Designing a minibinder for an NlpC/P60 domain

The target, an NlpC/P60 domain-containing protein from Alphaproteobacteria, offers a site where aromatic and aliphatic side chains lie among charged residues and exposed backbone. A binder has to cover the oily surface without leaving buried polar groups short of partners.

Target sequence: MHWATPYIGQPWSKHGQGPEAWNCWSFFRHVQQAHFEVETPMVPYADDLLVLARLFRDHQERGHWQPVTAYRDGDGVMMRTARYPIHVGVWLEVDGGRVLHCAAGSGVVCQSRRDLAANGWRIDGVYRHRGATS

Starting binder, 75 residues in three helices: MSSFFAFYFFFMQHVSDLASDLLEGKKISDEEAEEIYDWAREEFRRFLASPDPTEEKVVELLERVRERLPRLADR

Here is the predicted structure of the unmutated complex.
Amino acid sequence: MHWATPYIGQPWSKHGQGPEAWNCWSFFRHVQQAHFEVETPMVPYADDLLVLARLFRDHQERGHWQPVTAYRDGDGVMMRTARYPIHVGVWLEVDGGRVLHCAAGSGVVCQSRRDLAANGWRIDGVYRHRGATS
Amino acid sequence: MSSFFAFYFFFMQHVSDLASDLLEGKKISDEEAEEIYDWAREEFRRFLASPDPTEEKVVELLERVRERLPRLADR
């Protein structure tokens, strides 16, 4: 049984931080930390523009993720639909490649490229973490 | 984009959240929301192309988003 299987069907919530429900970023962050030992920033729900800018600067995320064209387990997949302009998932080397992500309306799913396209998702880019040492 | 993966996500999520409130309140149409998203992606791309992305530049980018949305909501 793949380690991703117990997540399938877990619910989505706009402000979900786990384990009861997730949004797409909190699920992405959990998977990266739990299964790939990759640290990612927490997403603040702050309306203060300056707080967002300072938080991003302080997290030192510049340069940790690099674009790739040959995908591997753990790569971050940036996606969009007509309705949702930004979304993120994790590439898994299962059944020829699938994206593990948590979306409104479906919860956690693990979808092939064909399934993603059939559900209106467009991949904008795939990125690999270098491993942080800062 | 690679240097600012998480910031791009946060930026677009912020834009999406603001536009969603306007859509829910029927202050903008789906087409207007798509225009805002395309505009925001282009603004972010120009931000990344700047030679020195400072905290001031980040604040300016976020303020342009706020200014864009209130004018659309006034129509």
């Amino acid at each position: 049984m793949h380690w991703a299987t117990p997540y399938i069907g877990q619910p989505w919530s706009k402000h979900g931080q786990g384990p009861e429900a997730w949004n797409c970023w909190s699920f992405f962050r959990h998977v990266q930390q739990a299964h790939f030992e990759v640290e990612t920033p927490m997403v603040p729900y702050a309306d203060d523009l300056l707080v967002l800018a300072r938080l991003f600067r302080d997290h030192q995320e510049r340069g940790h993720w690099q674009p790739v064209t040959a995908y591997r387990d753990g790569d971050g997949v940036m996606m969009r639909t007509a309705r949702y302009p930004i979304h993120v998932g994790v590439w898994l080397e299962v059944d020829g490649g699938r994206v593990l992500h948590c979306a409104a309306g479906s919860g956690v799913v693990c979808q092939s490229r064909r399934d993603l396209a059939a559900n209106g998702w467009r991949i904008d880019g795939v990125y690999r973490h270098r491993g942080a040492t800062s | 984009m690679s240097s600012f993966f998480a910031f791009y996500f946060f930026f677009m999520q912020h834009v999406s959240d603001l536009a969603s409130d306007l859509l829910e309140g029927k202050k903008i149409s789906d087409e207007e929301a798509e225009e805002i998203y395309d505009w925001a992606r282009e603004e972010f791309r120009r931000f990344l192309a700047s030679p020195d992305p400072t905290e001031e530049k980040v604040v300016e980018l976020l303020e342009r988003v706020r200014e864009r949305l209130p004018r659309l909501a006034d129509r």

Every structure here, and every gain, loss or tie, is a computational estimate rather than a measurement. Each design is made from the current lead and compared with it, and changes always refer to the binder.

1. Binder H14, in the first helix, rests against target L52. In the computational model, does H14F tighten or loosen the complex? Neither; the modelled complex is about as tight, and the starting binder remains the current lead. F14 meets target L49 instead, apparently trading one leucine contact for another.

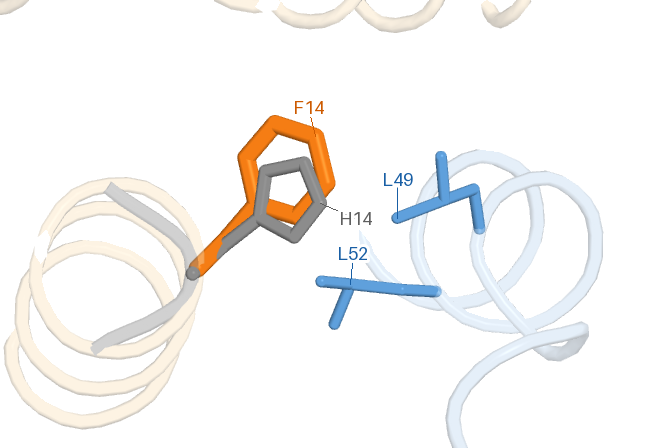
H14F beside target L49 and L52, with the old side chain gray, the new one orange and target residues blue. Each close-up shows one of several predicted models, with close polar atoms joined by dashes; a bond that most other predictions lack is treated as absent in the text.

2. Binder S2 grazes target G63, W65 and Q66, while binder A6 lies against target W25, P41 and E61. Weaker or stronger: the binder with S2P+A6V? Stronger, by prediction, and it becomes the current lead. P2 has no lasting partner, and V6 keeps alanine's neighbours. Valine may fill that space better, or proline may stiffen the terminus; their effects cannot be separated.

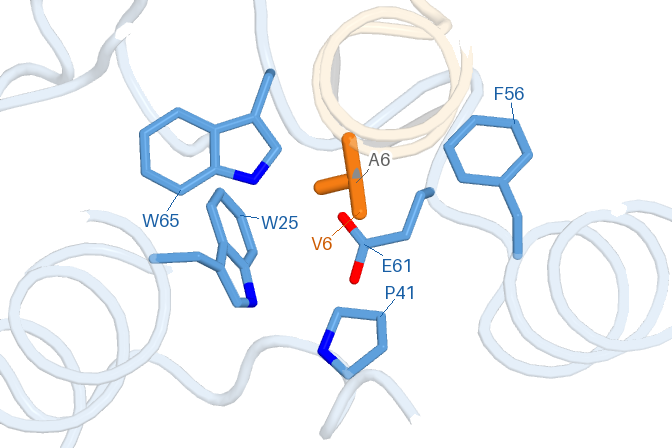
A6V among target W25, P41, F56, E61 and W65.

3. Binder V58, in the third helix, touches target A53. How does V58F alter the predicted interaction? It leaves it essentially unaltered and is dropped. F58 reaches target F56 as well as A53, so there seems to be room for a ring but little reward.

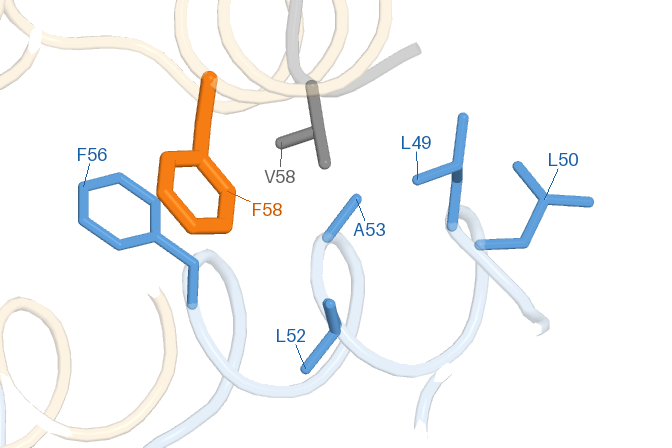
V58F near target L49, L50, L52, A53 and F56.

4. Binder S3 brushes target E61, R62, G63 and W65, and binder H14 now contacts target L49. Does S3D+H14W tighten or loosen the modelled complex? Neither, so the current lead stays. D3 only skims target G63 and W65, while W14 spans target L49 and L52. Even a new salt bridge from binder D38 to target R80 brings no net gain.

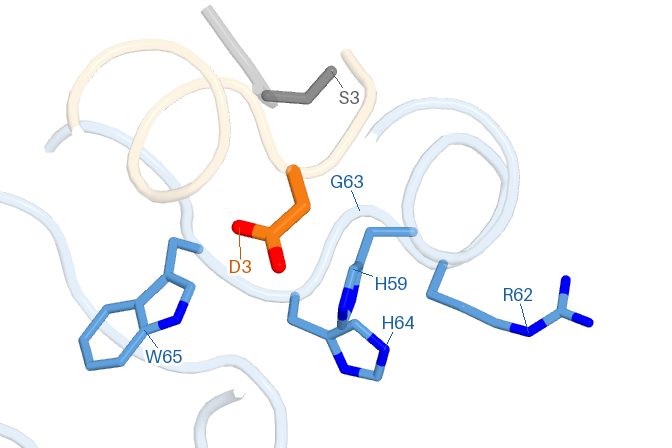
S3D near target H59, R62, G63, H64 and W65.

5. Binder F10 sits against target W25, V43 and L52, and binder D38 lightly touches target R80. Is the binder with F10R+D38L predicted to be weaker or stronger? Weaker, and it is set aside. R10 contacts target V43, L52 and L55 but loses W25, while L38 finds no regular partner. A charge among oily residues is a plausible cost, though losing the acid near R80 may contribute.

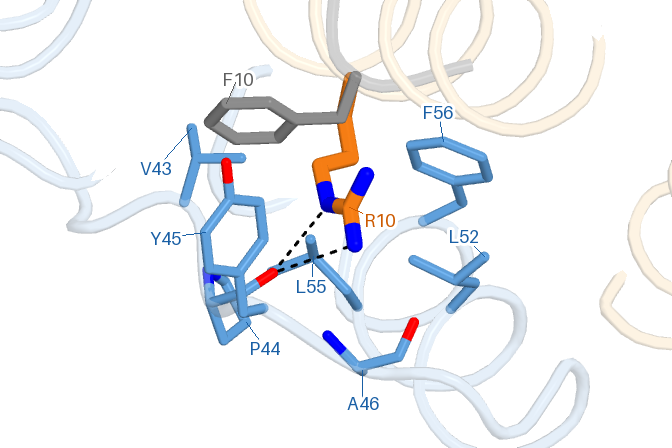
F10R with target V43, P44, Y45, A46, L52, L55 and F56.

6. Binder F5 nestles among target F28, W65, M78, V88 and Y127. Binder M1 grazes target P67, binder E55 grazes target R54 and R57, and binder F11 has no consistent contact. How does M1L+F5Y+F11H+E55S alter the predicted interaction? It is greatly diminished, and the design is discarded. No reliable bound arrangement emerges, so there are no new contacts to read. A hydroxyl in the oily pocket around F5 is one suspect among these changes.

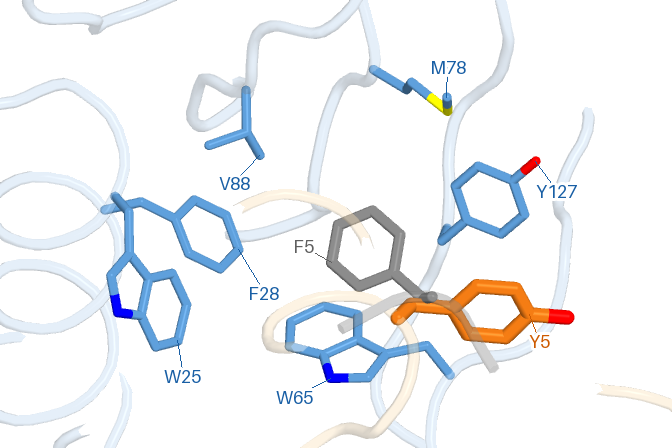
F5Y with target W25, F28, W65, M78, V88 and Y127.

7. Binder S3 skims target E61, R62, G63 and W65, binder H14 touches target L49, and binder S20 and L48 make no regular contact. In the model, does S3D+H14F+S20E+L48F tighten or loosen the complex? It tightens the complex and becomes the current lead. D3 settles against target G63, H64 and W65, hydrogen bonding to the H64 backbone. F14 covers target L49 and L52, E20 forms a salt bridge with target K14, and F48 stays unengaged. The new polar links may help, but no change can take sole credit: S3D and H14F each appeared earlier without a gain.

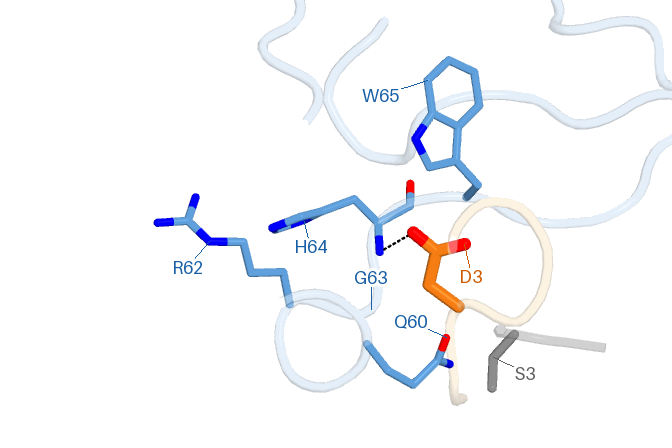
S3D beside target Q60, R62, G63, H64 and W65.

8. Binder F7 touches target F56, and binder F9 lies among target C24, W25, V43, I86, H87 and V88. Binder F14 and L62 share target L49 and L52, with L62 also reaching A53. Weaker or stronger: the binder with F7L+F9W+F14I+L62A? Neither, in the prediction, so nothing is carried forward. L7 adds target L55, W9 loses V43 and H87, I14 keeps both leucines, and A62 retains only L49. These positions seem to accept other hydrophobic shapes, although gains could be masking losses.

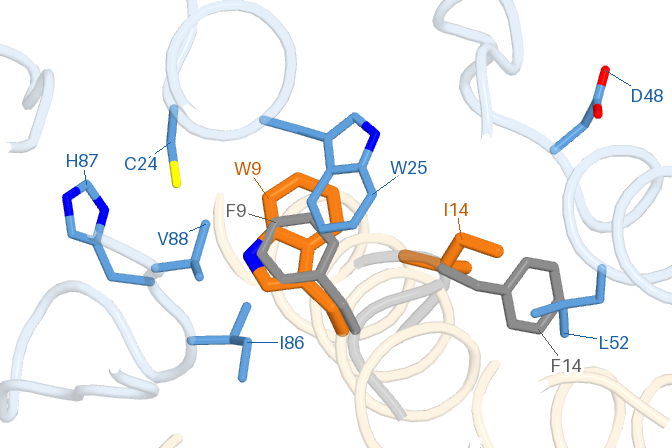
F9W and F14I with target C24, W25, D48, L52, I86, H87 and V88.

9. Binder D3 and R41 hydrogen bond to the backbone of target H64 and P85, respectively, and R41 also lies along target R80. Binder F14 covers target L49 and L52, and binder V58 meets target A53 and F56. How does D3S+F14D+R41E+V58K alter the predicted interaction? It is sharply diminished, and the current lead stands. The model cannot place this binder with any certainty. Charges on two hydrophobic patches, together with the removal of hydrogen-bonding side chains, probably outweigh any attraction between E41 and target R80.

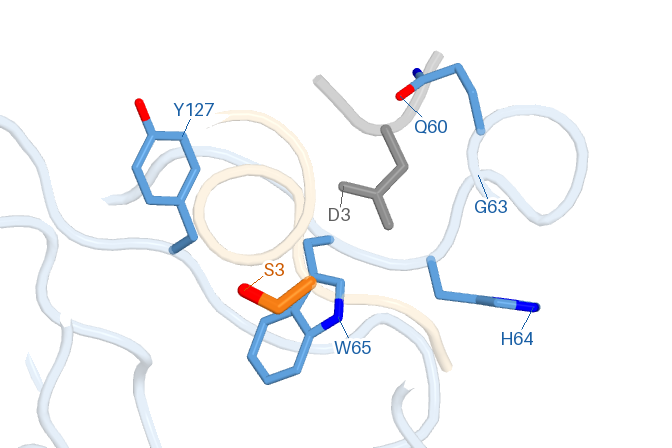
D3S, laid onto the earlier design's pose, near target Q60, G63, H64, W65 and Y127.

10. Binder F10 now touches target W25, P41, M42, V43, P44, F56 and H59. Binder S16 and Y37 both meet target P85, while binder F4 has no fixed partner. Does F4Q+F10H+S16V+Y37L tighten or loosen the modelled complex? It loosens it greatly and is dropped. H10 reaches only target W25, V43 and L55. V16 and L37 still touch P85, and Q4 remains free. The shrunken contact at position 10 is a likely cost, but the other changes may share the blame.

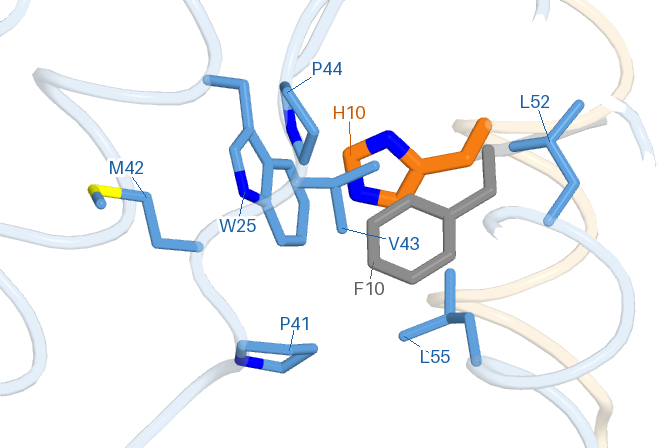
F10H among target W25, P41, M42, V43, P44, L52 and L55.

11. Binder Q13 brushes target V43 and I86, and binder E63 lies against target L49. Is the binder with Q13E+E63W predicted to be weaker or stronger? Neither, and the current lead is kept. E13 rests on target I86, and W63 simply takes over the L49 contact, suggesting that extra bulk finds little more to cover.

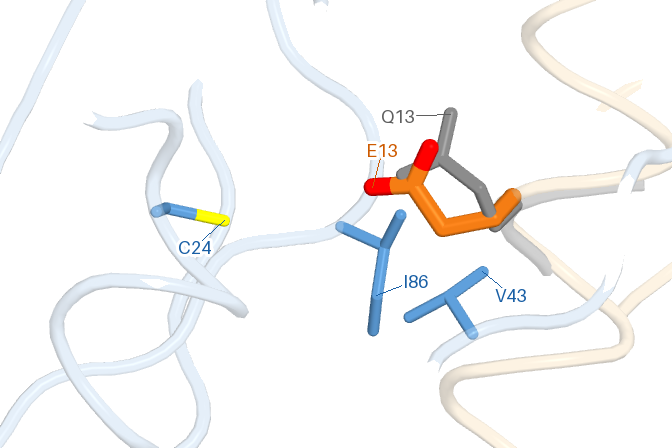
Q13E near target C24, V43 and I86.

12. Binder F5 is enclosed by target F28, W65, G76, M78, V88 and Y127. How does F5Y alone alter the predicted interaction? It is diminished, so phenylalanine stays. Y5 keeps those neighbours and hydrogen bonds to the backbone of target V77, but binder D3 loses its bond to target H64, and binder F9 loses target H87. The new bond apparently does not repay burying a hydroxyl and disturbing the nearby fit.

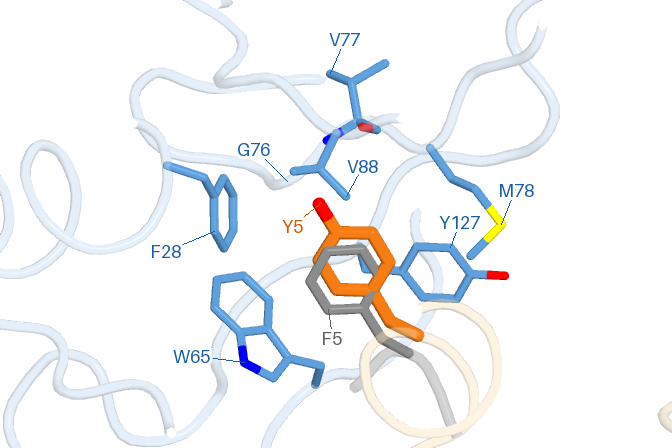
F5Y among target F28, W65, G76, V77, M78, V88 and Y127.

13. Binder P70, in the third helix, makes no sustained contact with the target. In the model, does P70E tighten or loosen the complex? It tightens the complex and becomes the current lead. E70 is also clear of the target, and the small shifts elsewhere, such as binder V58 reaching target R57, offer no clear explanation. Proline lacks the backbone NH that a helix uses for hydrogen bonding, so replacing it may steady the fold.

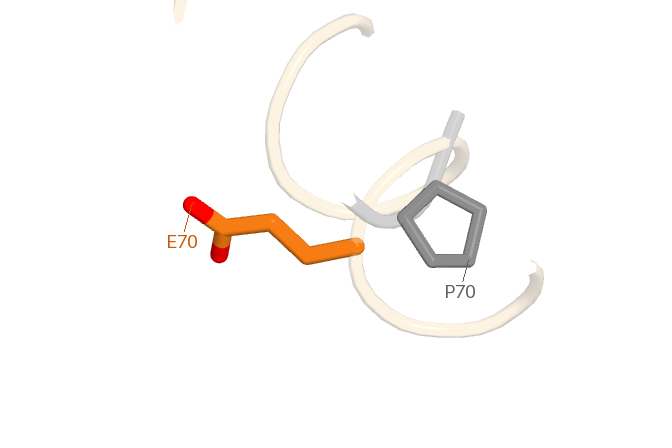
P70E, with no target residue close enough to be drawn.

14. Binder Y37, in the second helix, leans on target P85. Weaker or stronger: the binder with Y37V? Much weaker, by prediction, and tyrosine is retained. V37 still touches P85, while contacts shift along the first helix. A broad ring may cover proline or brace the binder better than an aliphatic side chain, which would also fit the result of the design containing Y37L.

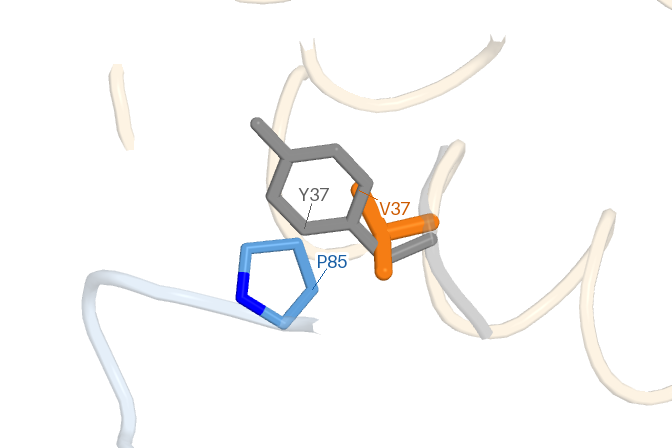
Y37V beside target P85.

15. Binder R41 lies along target R80, despite their like charges, and hydrogen bonds to the backbone of target P85. How does R41Y alter the predicted interaction? It is diminished, and arginine stays. Y41 keeps both contacts and also rests against P85, so the local contacts do not explain the loss. Removing an apparent charge repulsion is no guarantee of a gain.

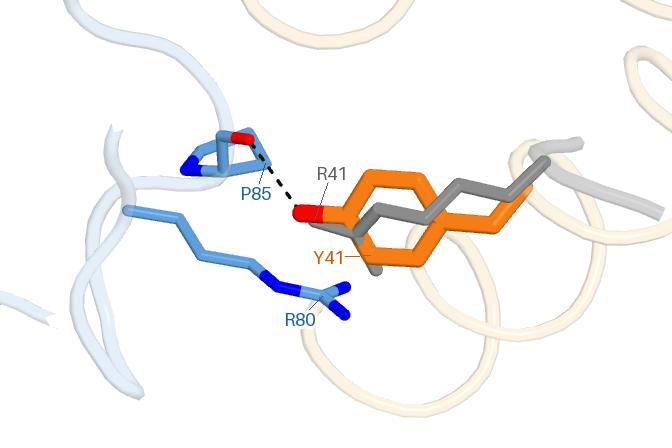
R41Y beside target R80 and P85.

16. Binder F10 contacts target W25, P41 through P44, F56 and H59, and binder R66 touches target L49. Does F10Y+R66N tighten or loosen the modelled complex? It loosens the complex and is not kept. Y10 hydrogen bonds to target H59 and the M42 backbone but leaves W25, and the shorter N66 no longer reaches L49. Either lost contact could outweigh the new bonds.

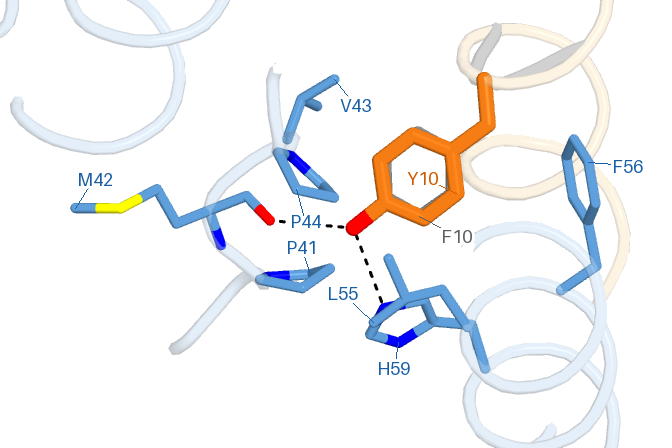
F10Y among target P41, M42, V43, P44, L55, F56 and H59.

17. Binder F5 fills the pocket lined by target F28, W65 and Y127, and binder V6 meets target W25 and P41. Binder Q13 touches target V43, and binder E20 pairs with target K14. Is the binder with F5W+V6G+Q13G+E20Q predicted to be weaker or stronger? Far weaker, so the current lead holds. W5 exchanges target F28 for W25, both glycines make only glancing contact, and Q20 trades the salt bridge for a hydrogen bond to the target R83 backbone. Glycine may also destabilize the first helix, but no single cause is isolated.

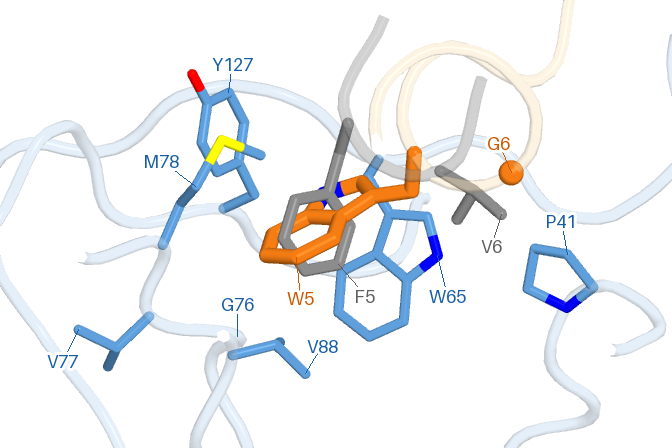
F5W and V6G with target P41, W65, G76, V77, M78, V88 and Y127.

18. Binder D3 engages target H64 and W65, and binder D17 grazes target K14. Binder R41 meets target R80 and P85, and binder R66 touches target L49. How does D3E+D17Y+R41S+R66Y alter the predicted interaction? It is greatly diminished, and the design is dropped. Y17 finds target Y45 and D47, but E3 only brushes W65, and S41 and Y66 disengage. The lost backbone hydrogen bonds at positions 3 and 41 are plausible contributors.

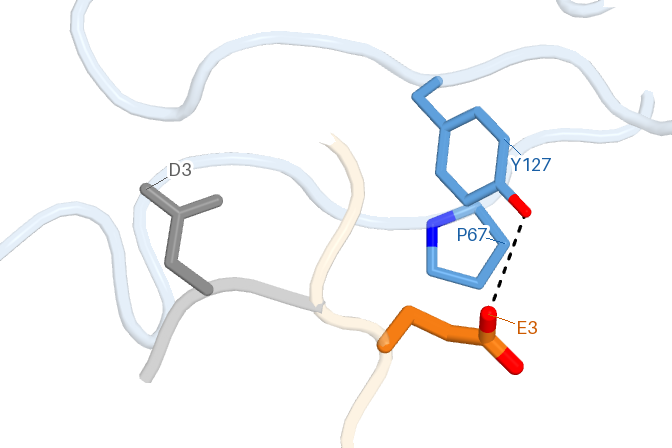
D3E near target P67 and Y127, with the old binder laid onto the new pose.

19. Binder E63 rests against target L49. In the model, does E63K tighten or loosen the complex? Neither, and glutamate stays. K63 keeps the same contact, as tryptophan did, suggesting that charge matters little here.

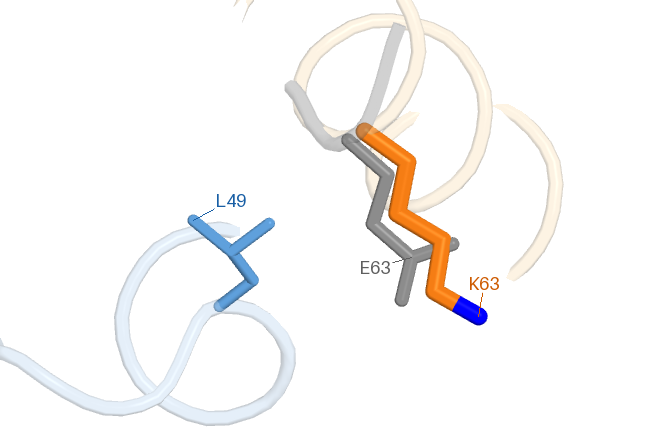
E63K beside target L49.

The best design overall is design 13, which carries S2P+S3D+A6V+H14F+S20E+L48F+P70E. It is predicted to bind far better than the starting binder, with a confidently modelled interface.

Final binder: MPDFFVFYFFFMQFVSDLAEDLLEGKKISDEEAEEIYDWAREEFRRFFASPDPTEEKVVELLERVRERLERLADR

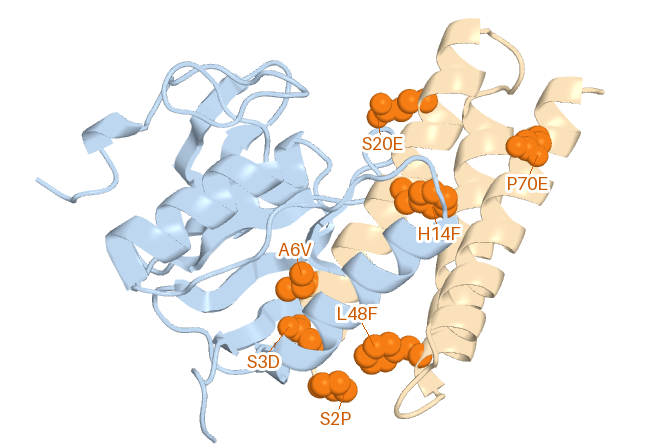
The whole final complex, with the target pale blue, the binder pale orange and side chains that differ from the start as orange spheres.

The predictions favor a hydrophobic first helix, with binder F5 in the pocket around target F28, W65 and Y127, and binder F9 and F10 against target W25 and V43. Position 5 does best with phenylalanine. Position 10 probably does too, although its replacements always came with other changes. Binder V6 supports this patch, while positions 7, 9 and 14 seem to accept other hydrophobic side chains. Binder V58 and L62 extend the cover over target L49, A53 and F56.

Around that core, the models favor tyrosine at binder position 37 against target P85, and arginine at 41 bonding to the P85 backbone. Binder D3 at the target H64 backbone and binder E20 at target K14 belong to a favorable combination, though neither is shown to help alone.

The predictions argue against proline at binder position 70, a small side chain at 37 and, less certainly, charges on the oily patches or glycines in the first helix. They also discourage adding a hydroxyl to the core merely to gain a hydrogen bond.